# A minibinder for a bacterial nitrile hydratase beta subunit domain-containing protein

Target sequence: MDQSTQDELAARINADESHFAGVLPREYVIAWRAYLAGLLEWGVLDVASHTTLVGRLPPVDDDPSVAILLGRDED

Starting binder: PSEEEKENQRIHARIFVRLQGVADMIETGADGPKHKRRRAEIERSIKRMARKLPNDVLESLAATAEEHRRNYGDKLKPHVEALKAQIERNRAAQ

The predicted pose of the binder on its target:
């Protein structure tokens, strides 16, 4: 069940990577990280599935989803 | 799941993602003034959010933070210590 969702999301990440000749632009990496973080926050993904999917993405040095999109200090 | 469990999951996810953000900054070598401010802001956010969590959730997050510190270095130490300090405060309040 979570494996089917995980496989589908991985396939979509791979499709994006292929679209950009194997290198996701920074904007797409941030968008994917934010989307996956939302899926974790709202219980669609468990921690293990989220970790595996994020591991497919290159690291970014200043991801706004970490502080801005998922709960600013006023939550 | 109960409303409390849902809220704990949301807070857990928020802390988890922030720990990954610090690890990413370290992995990319990003250590300028803005990155130092960001790590400090994340530390403060974790301290605030951790007060809302039971110890079983906090222990899971602390294990993740320790793994990140082991893999990426001591710039994650304040974030690990914030989680551990809250675990100890909760135990002392029992």
């Amino acid at each position: 069940m979570d494996q089917s969702t995980q496989d589908e999301l991985a396939a979509r990440i791979n499709a994006d990577e292929s679209h950009f000749a194997g290198v996701l632009p920074r904007e797409y990496v941030i968008a994917w990280r934010a989307y996956l973080a939302g899926l974790l926050e709202w219980g669609v993904l468990d921690v293990a599935s989220h970790t595996t999917l994020v591991g497919r993405l290159p690291p970014v040095d200043d991801d706004p989803s970490v502080a801005i999109l998922l709960g600013r200090d006023e939550d | 799941p109960s409303e409390e469990e849902k809220e704990n999951q949301r807070i857990h996810a928020r802390i988890f993602v922030r720990l990954q953000g610090v690890a990413d900054m370290i992995e990319t070598g990003a250590d300028g003034p803005k990155h130092k401010r960001r790590r400090a802001e994340i530390e403060r956010s974790i301290k605030r959010m951790a007060r809302k969590l039971p110890n079983d959730v906090l222990e899971s997050l602390a294990a993740t933070a320790e793994e990140h510190r082991r893999n990426y270095g001591d710039k994650l130490k304040p974030h690990v210590e914030a989680l551990k300090a809250q675990i100890e405060r909760n135990r002392a309040a029992q």

All structures and binding effects here were computed, not measured, and should be read as predictions.

## Binder helix 1 and its surroundings

The first step was D24N, which was predicted to improve binding. Binder Asp24, on helix 1, had formed a salt bridge with target Arg33 and rested on target Pro59. Neutral Asn24 kept only the proline contact, so the contacts did not explain the gain. This variant became the reference, the best design so far and the base for the next step.

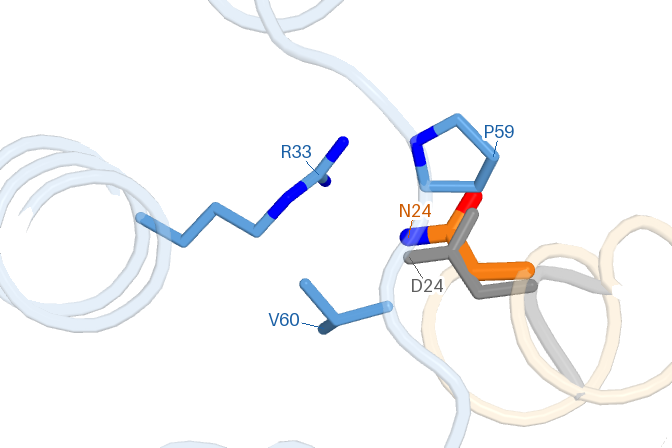
D24N near target Arg33, Pro59 and Val60, with the old side chain in gray, the new one in orange and target residues in blue. The close-ups each come from a single predicted structure, whose polar contacts are dashed; only those that persist from model to model count as bonds in the text.

With R10S/A30V/E41T, the modelled binder gripped the target far worse, and the set was dropped. Binder Arg10 had lain against target Glu41 and Trp42, and binder Ala30 against target Asp61, while the binder's own Glu41 had no stable partner. The variant could not be placed reliably, and no single substitution could be blamed.

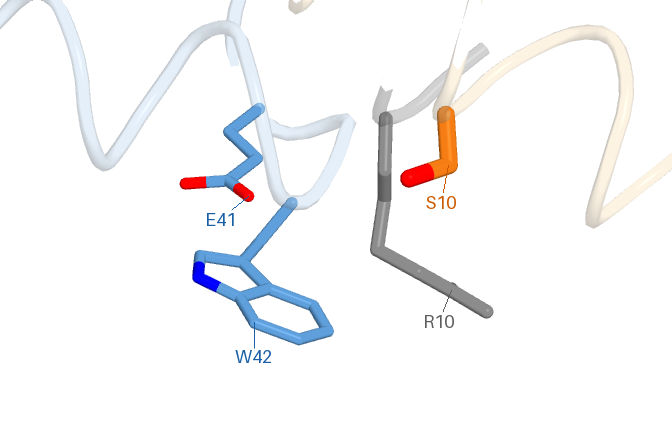
R10S beside target Glu41 and Trp42.

Given V17L, expected binding was diminished, and the reference stood. Binder Val17 had touched target Ala37 and Leu70, whereas the longer leucine met Ala37 and Leu40. On helix 2, binder Lys34 and Arg38 gained contacts, but His35 lost its hydrogen bond to target Asp61, suggesting an unfavorable shift in this background.

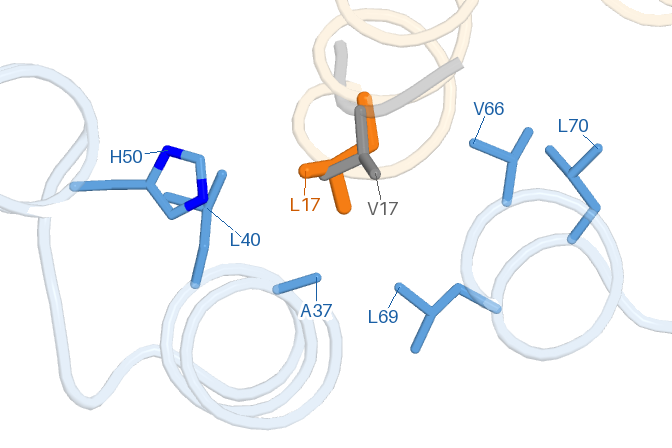
V17L among target Ala37, Leu40 and Leu70.

Predicted binding after Q20D was far worse than that of the reference, and it was discarded. Binder Gln20 had only grazed target His50 and Val54, while aspartate formed a salt bridge with target Arg33. That apparently favorable pairing left the loss unexplained.

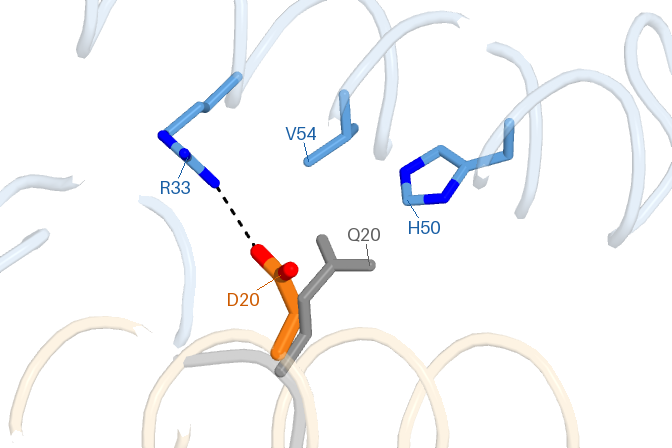
Q20D near target Arg33, His50 and Val54.

For A13E, the computed result was a large loss of binding, and alanine was retained. Binder Ala13 had sat against target Leu40 and Glu41, and the variant had no dependable bound position. Glutamate probably crowded this spot while bringing like charges together.

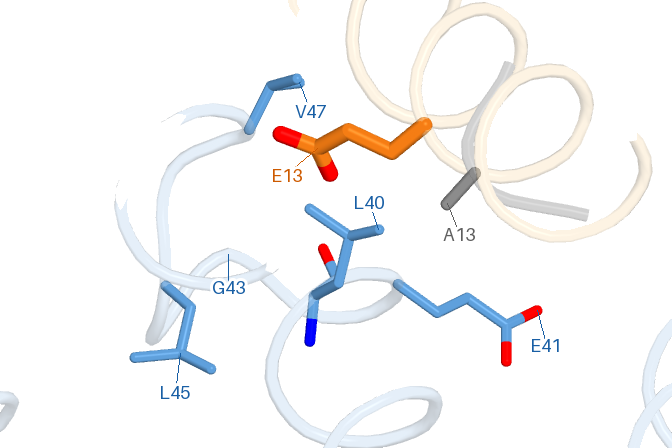
A13E beside target Leu40 and Glu41.

Following F16Y/V17L/R18M, the complex showed improved predicted binding, and all three were carried forward. Binder Tyr16 kept the phenylalanine's contacts with target Leu40 and Val47, and its hydroxyl added a hydrogen bond to Thr51. Binder Leu17 reached target Ala37, Leu40, His50 and Leu69. Binder Met18 lay on target Leu69 and Leu70, where arginine had touched Val66 and hydrogen-bonded to the Gly71 backbone. Broader nonpolar packing may have helped, but V17L alone had fared worse, so any benefit from leucine seemed to depend on its neighbors.

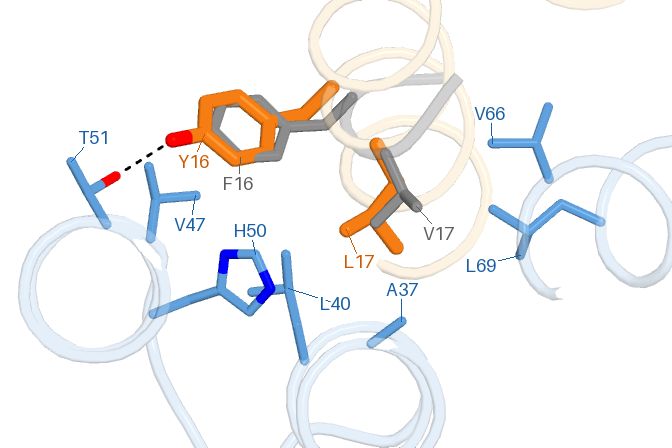
V17L and F16Y among target Ala37, Leu40, Val47, His50, Thr51 and Leu69.

Next came L17I/Q20D/E66K, which was predicted to worsen binding and was not kept. Binder Ile17 had the same partners as leucine, Asp20 again paired with target Arg33, and binder position 66, on helix 3, made no lasting contact in either form. Binder Met18 lost target Leu69, but the cause could not be assigned to one substitution.

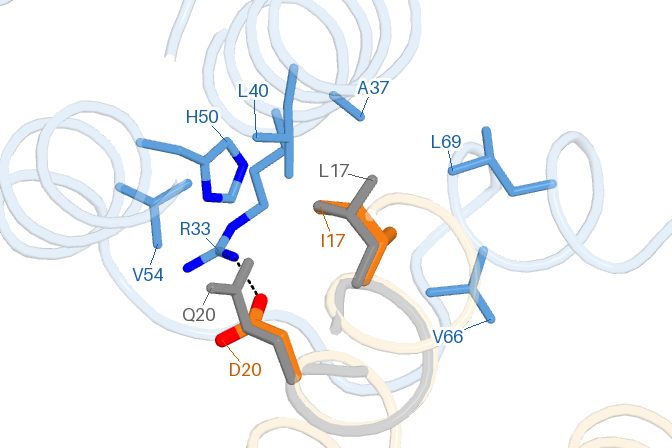
L17I and Q20D near target Arg33, Ala37, Leu40, His50 and Leu69.

## Binder helix 2 and the target's acidic residues

With E41G, the modelled binder held the target less well, so glutamate stayed. Binder Glu41 had sat near the like charge of target Asp75, while glycine merely brushed target Glu74. Despite removing that possible repulsion, the variant lost the contacts of binder His35 with target Asp61 and binder Ile42 with target Leu70. Glycine's flexibility may have unsettled helix 2.

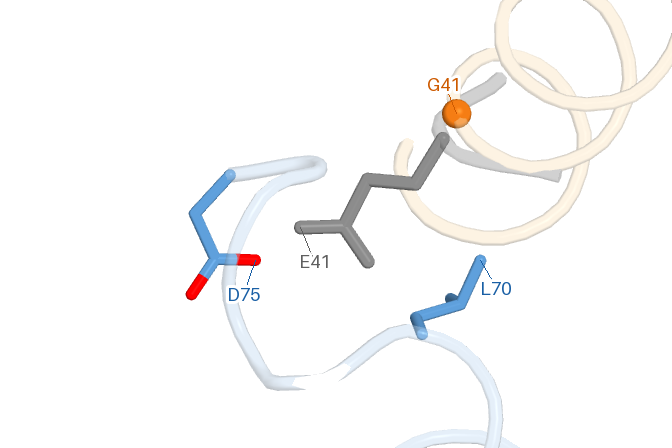
E41G near target Leu70 and Asp75.

Given R38H, expected binding was sharply diminished, and the reference was unchanged. Binder Arg38 had formed a salt bridge with target Asp62 and leaned on Leu70. Histidine, shorter and mostly neutral, scarcely reached Asp62, and binder His35 again lost its hydrogen bond. The site appeared to need arginine's reach, and perhaps its charge.

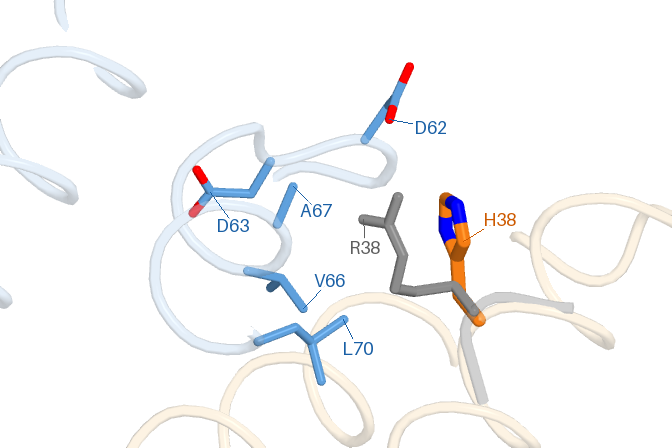
R38H near target Asp62 and Leu70.

Predicted binding after R14L/E27R/K34M was far below that of the reference, and the set was rejected. Binder Arg14 and Lys34 had formed salt bridges with target Glu41 and Asp62, respectively, and binder Glu27 had rested on target Pro59. No reliable complex emerged. Removing the salt bridges was a plausible cause, though neither removal was tested alone.

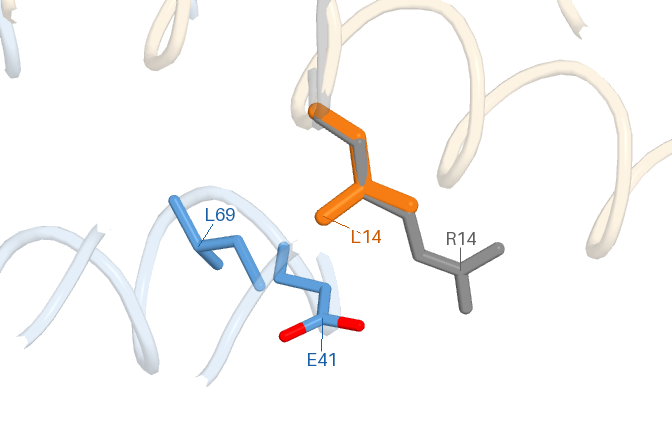
R14L beside target Glu41 and Leu69.

## Around target Arg33

For Q20D, now on the reference carrying Tyr16, Leu17 and Met18, the computed result was roughly parity in binding, so glutamine remained. Binder Asp20 again replaced glancing contacts with a salt bridge to target Arg33. The earlier large penalty was absent, which pointed to an influence of the neighboring binder residues.

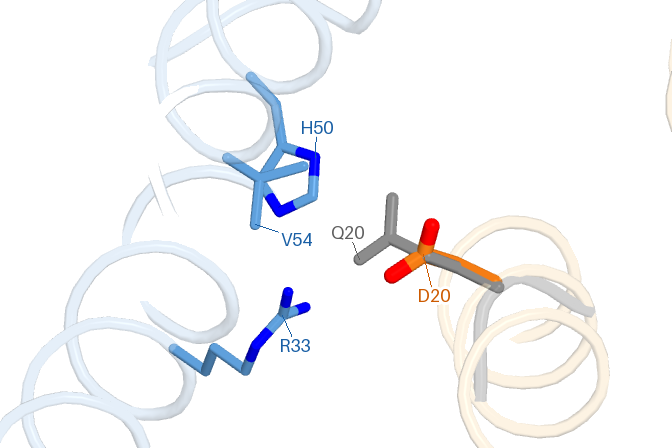
Q20D near target Arg33, His50 and Val54.

Following the reversion N24D, the complex showed essentially unchanged predicted binding, and asparagine was kept. Binder Asp24 stayed on target Pro59 and regained its salt bridge with Arg33, while binder Arg48 paired with target Asp73. Exposed salt bridges often contribute little because water competes for both charges, which may have applied here.

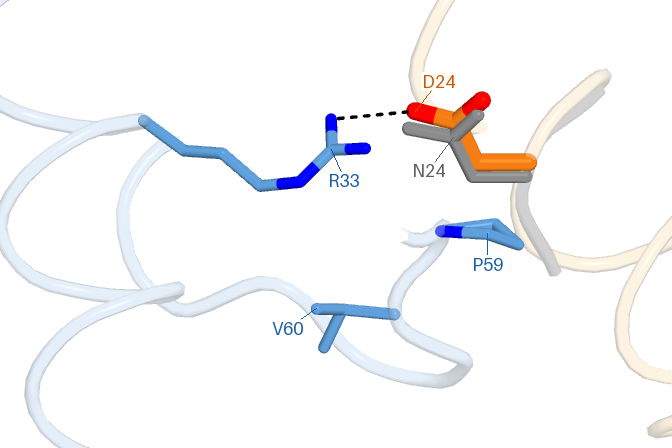
N24D near target Arg33, Pro59 and Val60.

## Around target Leu70

The next step was E41Y, which was predicted to weaken binding and was set aside. Binder Tyr41 lay on target Leu70 and removed the like-charge pairing with Asp75. However, binder Ile42 lost target Leu70, Leu17 lost His50, and His35 lost Asp61. As with glycine, replacing this glutamate seemed to disturb how helix 2 sat.

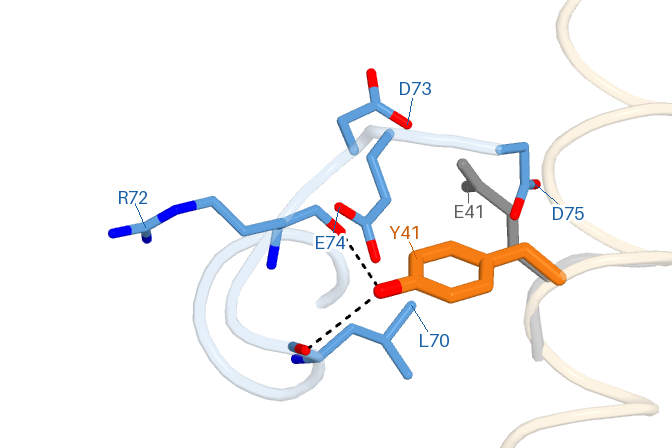
E41Y near target Leu70 and Asp75.

With S45V, the modelled binder gripped the target about the same, and serine stayed. On helix 2, binder Val45 made fuller contact with target Leu70 than serine had, and binder Arg14 gained contacts with target Leu69. The salt bridges of binder Arg14 and Arg38 disappeared, possibly offsetting those gains.

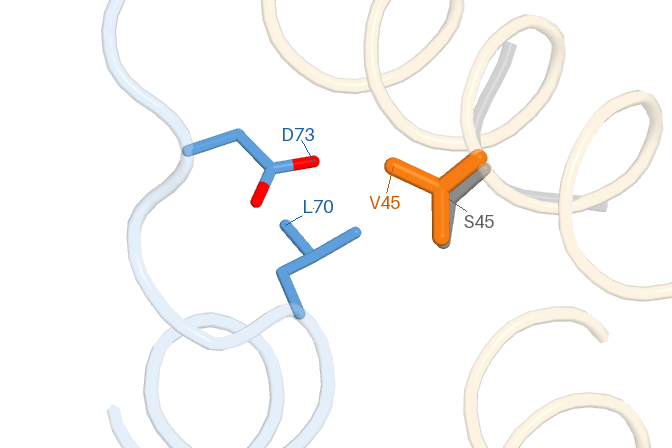
S45V near target Leu70 and Asp73.

## The middle and end of binder helix 1

Given Y16N, expected binding was improved, and this variant became the reference. Binder Asn16 kept target Val47 but gave up tyrosine's contacts with Leu40 and Thr51. Binder Gln20 gained a hydrogen bond to target His50, and binder Asn24 one to the target Val60 backbone, although binder Arg38 lost its salt bridge and Thr28 left target Asp61. The smaller side chain may have let helix 1 settle differently.

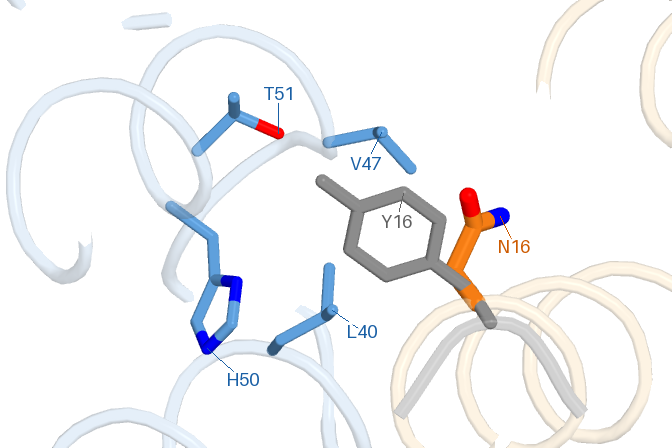
Y16N among target Leu40, Val47, His50 and Thr51.

Predicted binding after E27K was worse than that of the reference, so it was dropped. Lysine rested on target Pro59 just as binder Glu27 had, and binder Thr28 regained target Asp61. These contacts offered no reason for the decline.

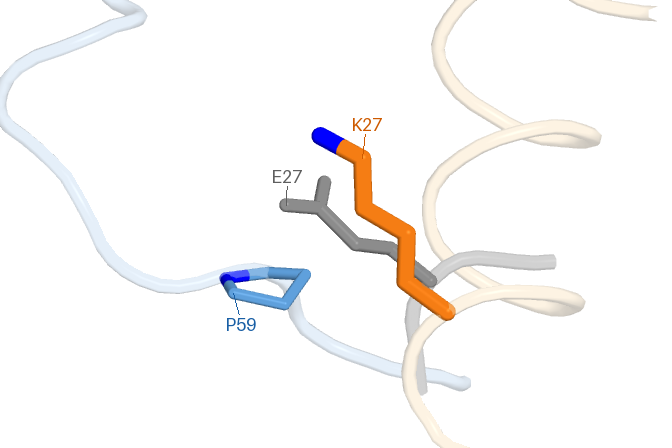
E27K beside target Pro59.

For Q20D, this time alongside Asn16, the computed result was a gain in binding, and it was carried forward. Binder position 20 traded hydrogen bonds to target His50 and Thr51 for the salt bridge with Arg33. Binder Arg14 also reached target Leu69, and Leu17 reached target Glu41. Every Asp20 variant had formed this bridge, so the benefit probably depended on how the helix sat once the ring at position 16 was gone.

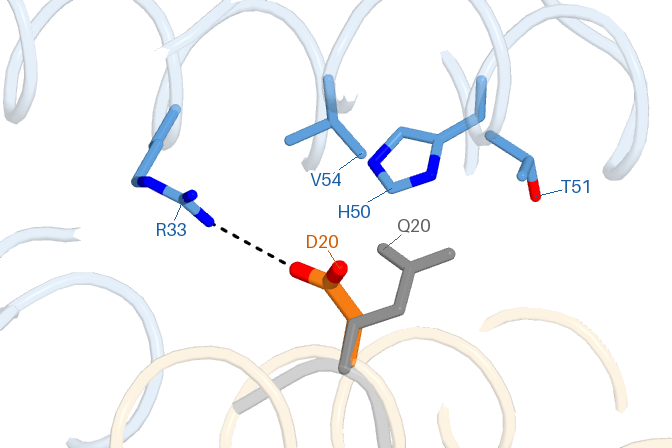
Q20D among target Arg33, His50, Thr51 and Val54.

Following A13L/N16A/E27D, the complex showed severely impaired predicted binding, and the reference stood. Binder Leu13 still met target Leu40 and Glu41, Ala16 lost the asparagine's contact with target Val47, and Asp27 remained on target Pro59. Crowding at position 13 would fit the A13E result, but the effects could not be separated.

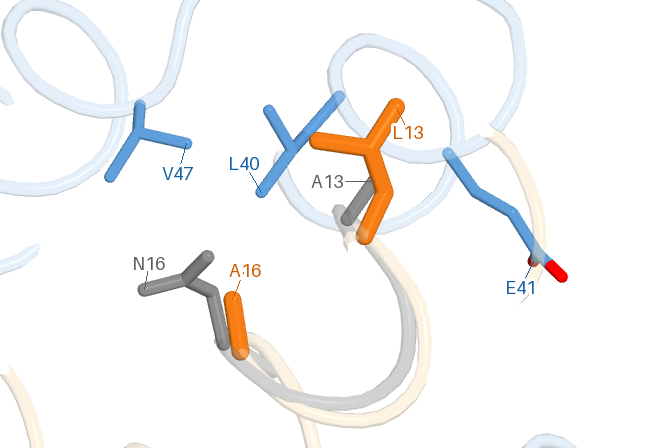
A13L and N16A near target Leu40, Glu41 and Val47.

Then came E27R, which was predicted to leave binding about the same and was not adopted. Binder Arg27 kept the contact with target Pro59 and added a hydrogen bond to the target Leu57 backbone. Positive charge alone was therefore unlikely to explain the earlier lysine result.

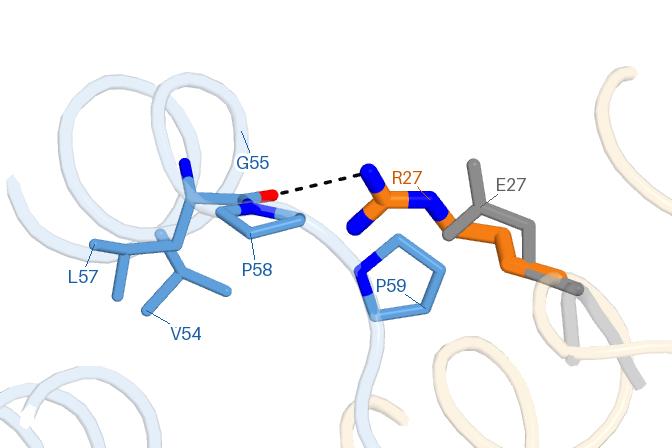
E27R near target Leu57 and Pro59.

## The interface as a whole

The best design carried F16N/V17L/R18M/Q20D/D24N. It had a confidently modelled interface and was predicted to bind far better than the starting binder.

Final binder: PSEEEKENQRIHARINLMLDGVANMIETGADGPKHKRRRAEIERSIKRMARKLPNDVLESLAATAEEHRRNYGDKLKPHVEALKAQIERNRAAQ

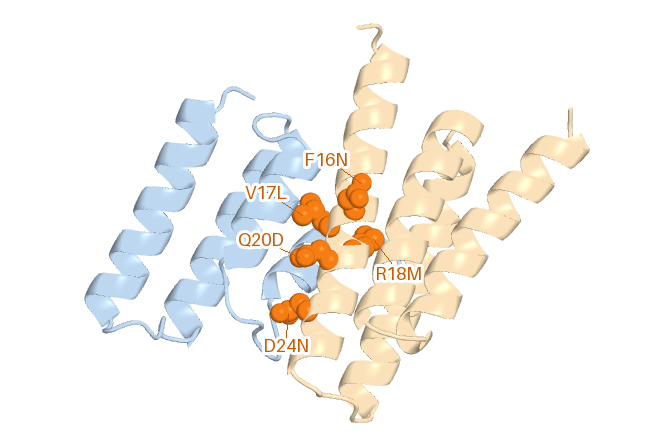
The final complex, with the target in pale blue, the binder in pale orange and side chains that differ from the start as orange spheres.

On helix 1, the predictions favored small Ala13 against target Leu40 and Glu41, and nonpolar Leu17 and Met18 meeting target Leu69, with Leu17 also covering Ala37, Leu40 and His50. They preferred compact, polar Asn16 beside target Val47, and favored Asp20 opposite target Arg33 only in that background. Binder Asn24, Glu27 and Thr28 lined target Pro59, while binder Arg10 lay on target Trp42 and Arg14 paired with target Glu41.

On helix 2, the favored design presented Lys34 to target Asp62 and His35 to target Asp61, with long Arg38 and nonpolar Ile42 on target Leu70. The predictions argued against glutamate, and possibly any bulk, at binder position 13, as well as lysine at 27, histidine at 38, and glycine or tyrosine at 41. Variants that lost the His35 hydrogen bond consistently fared worse, and an added salt bridge was no guarantee of better predicted binding.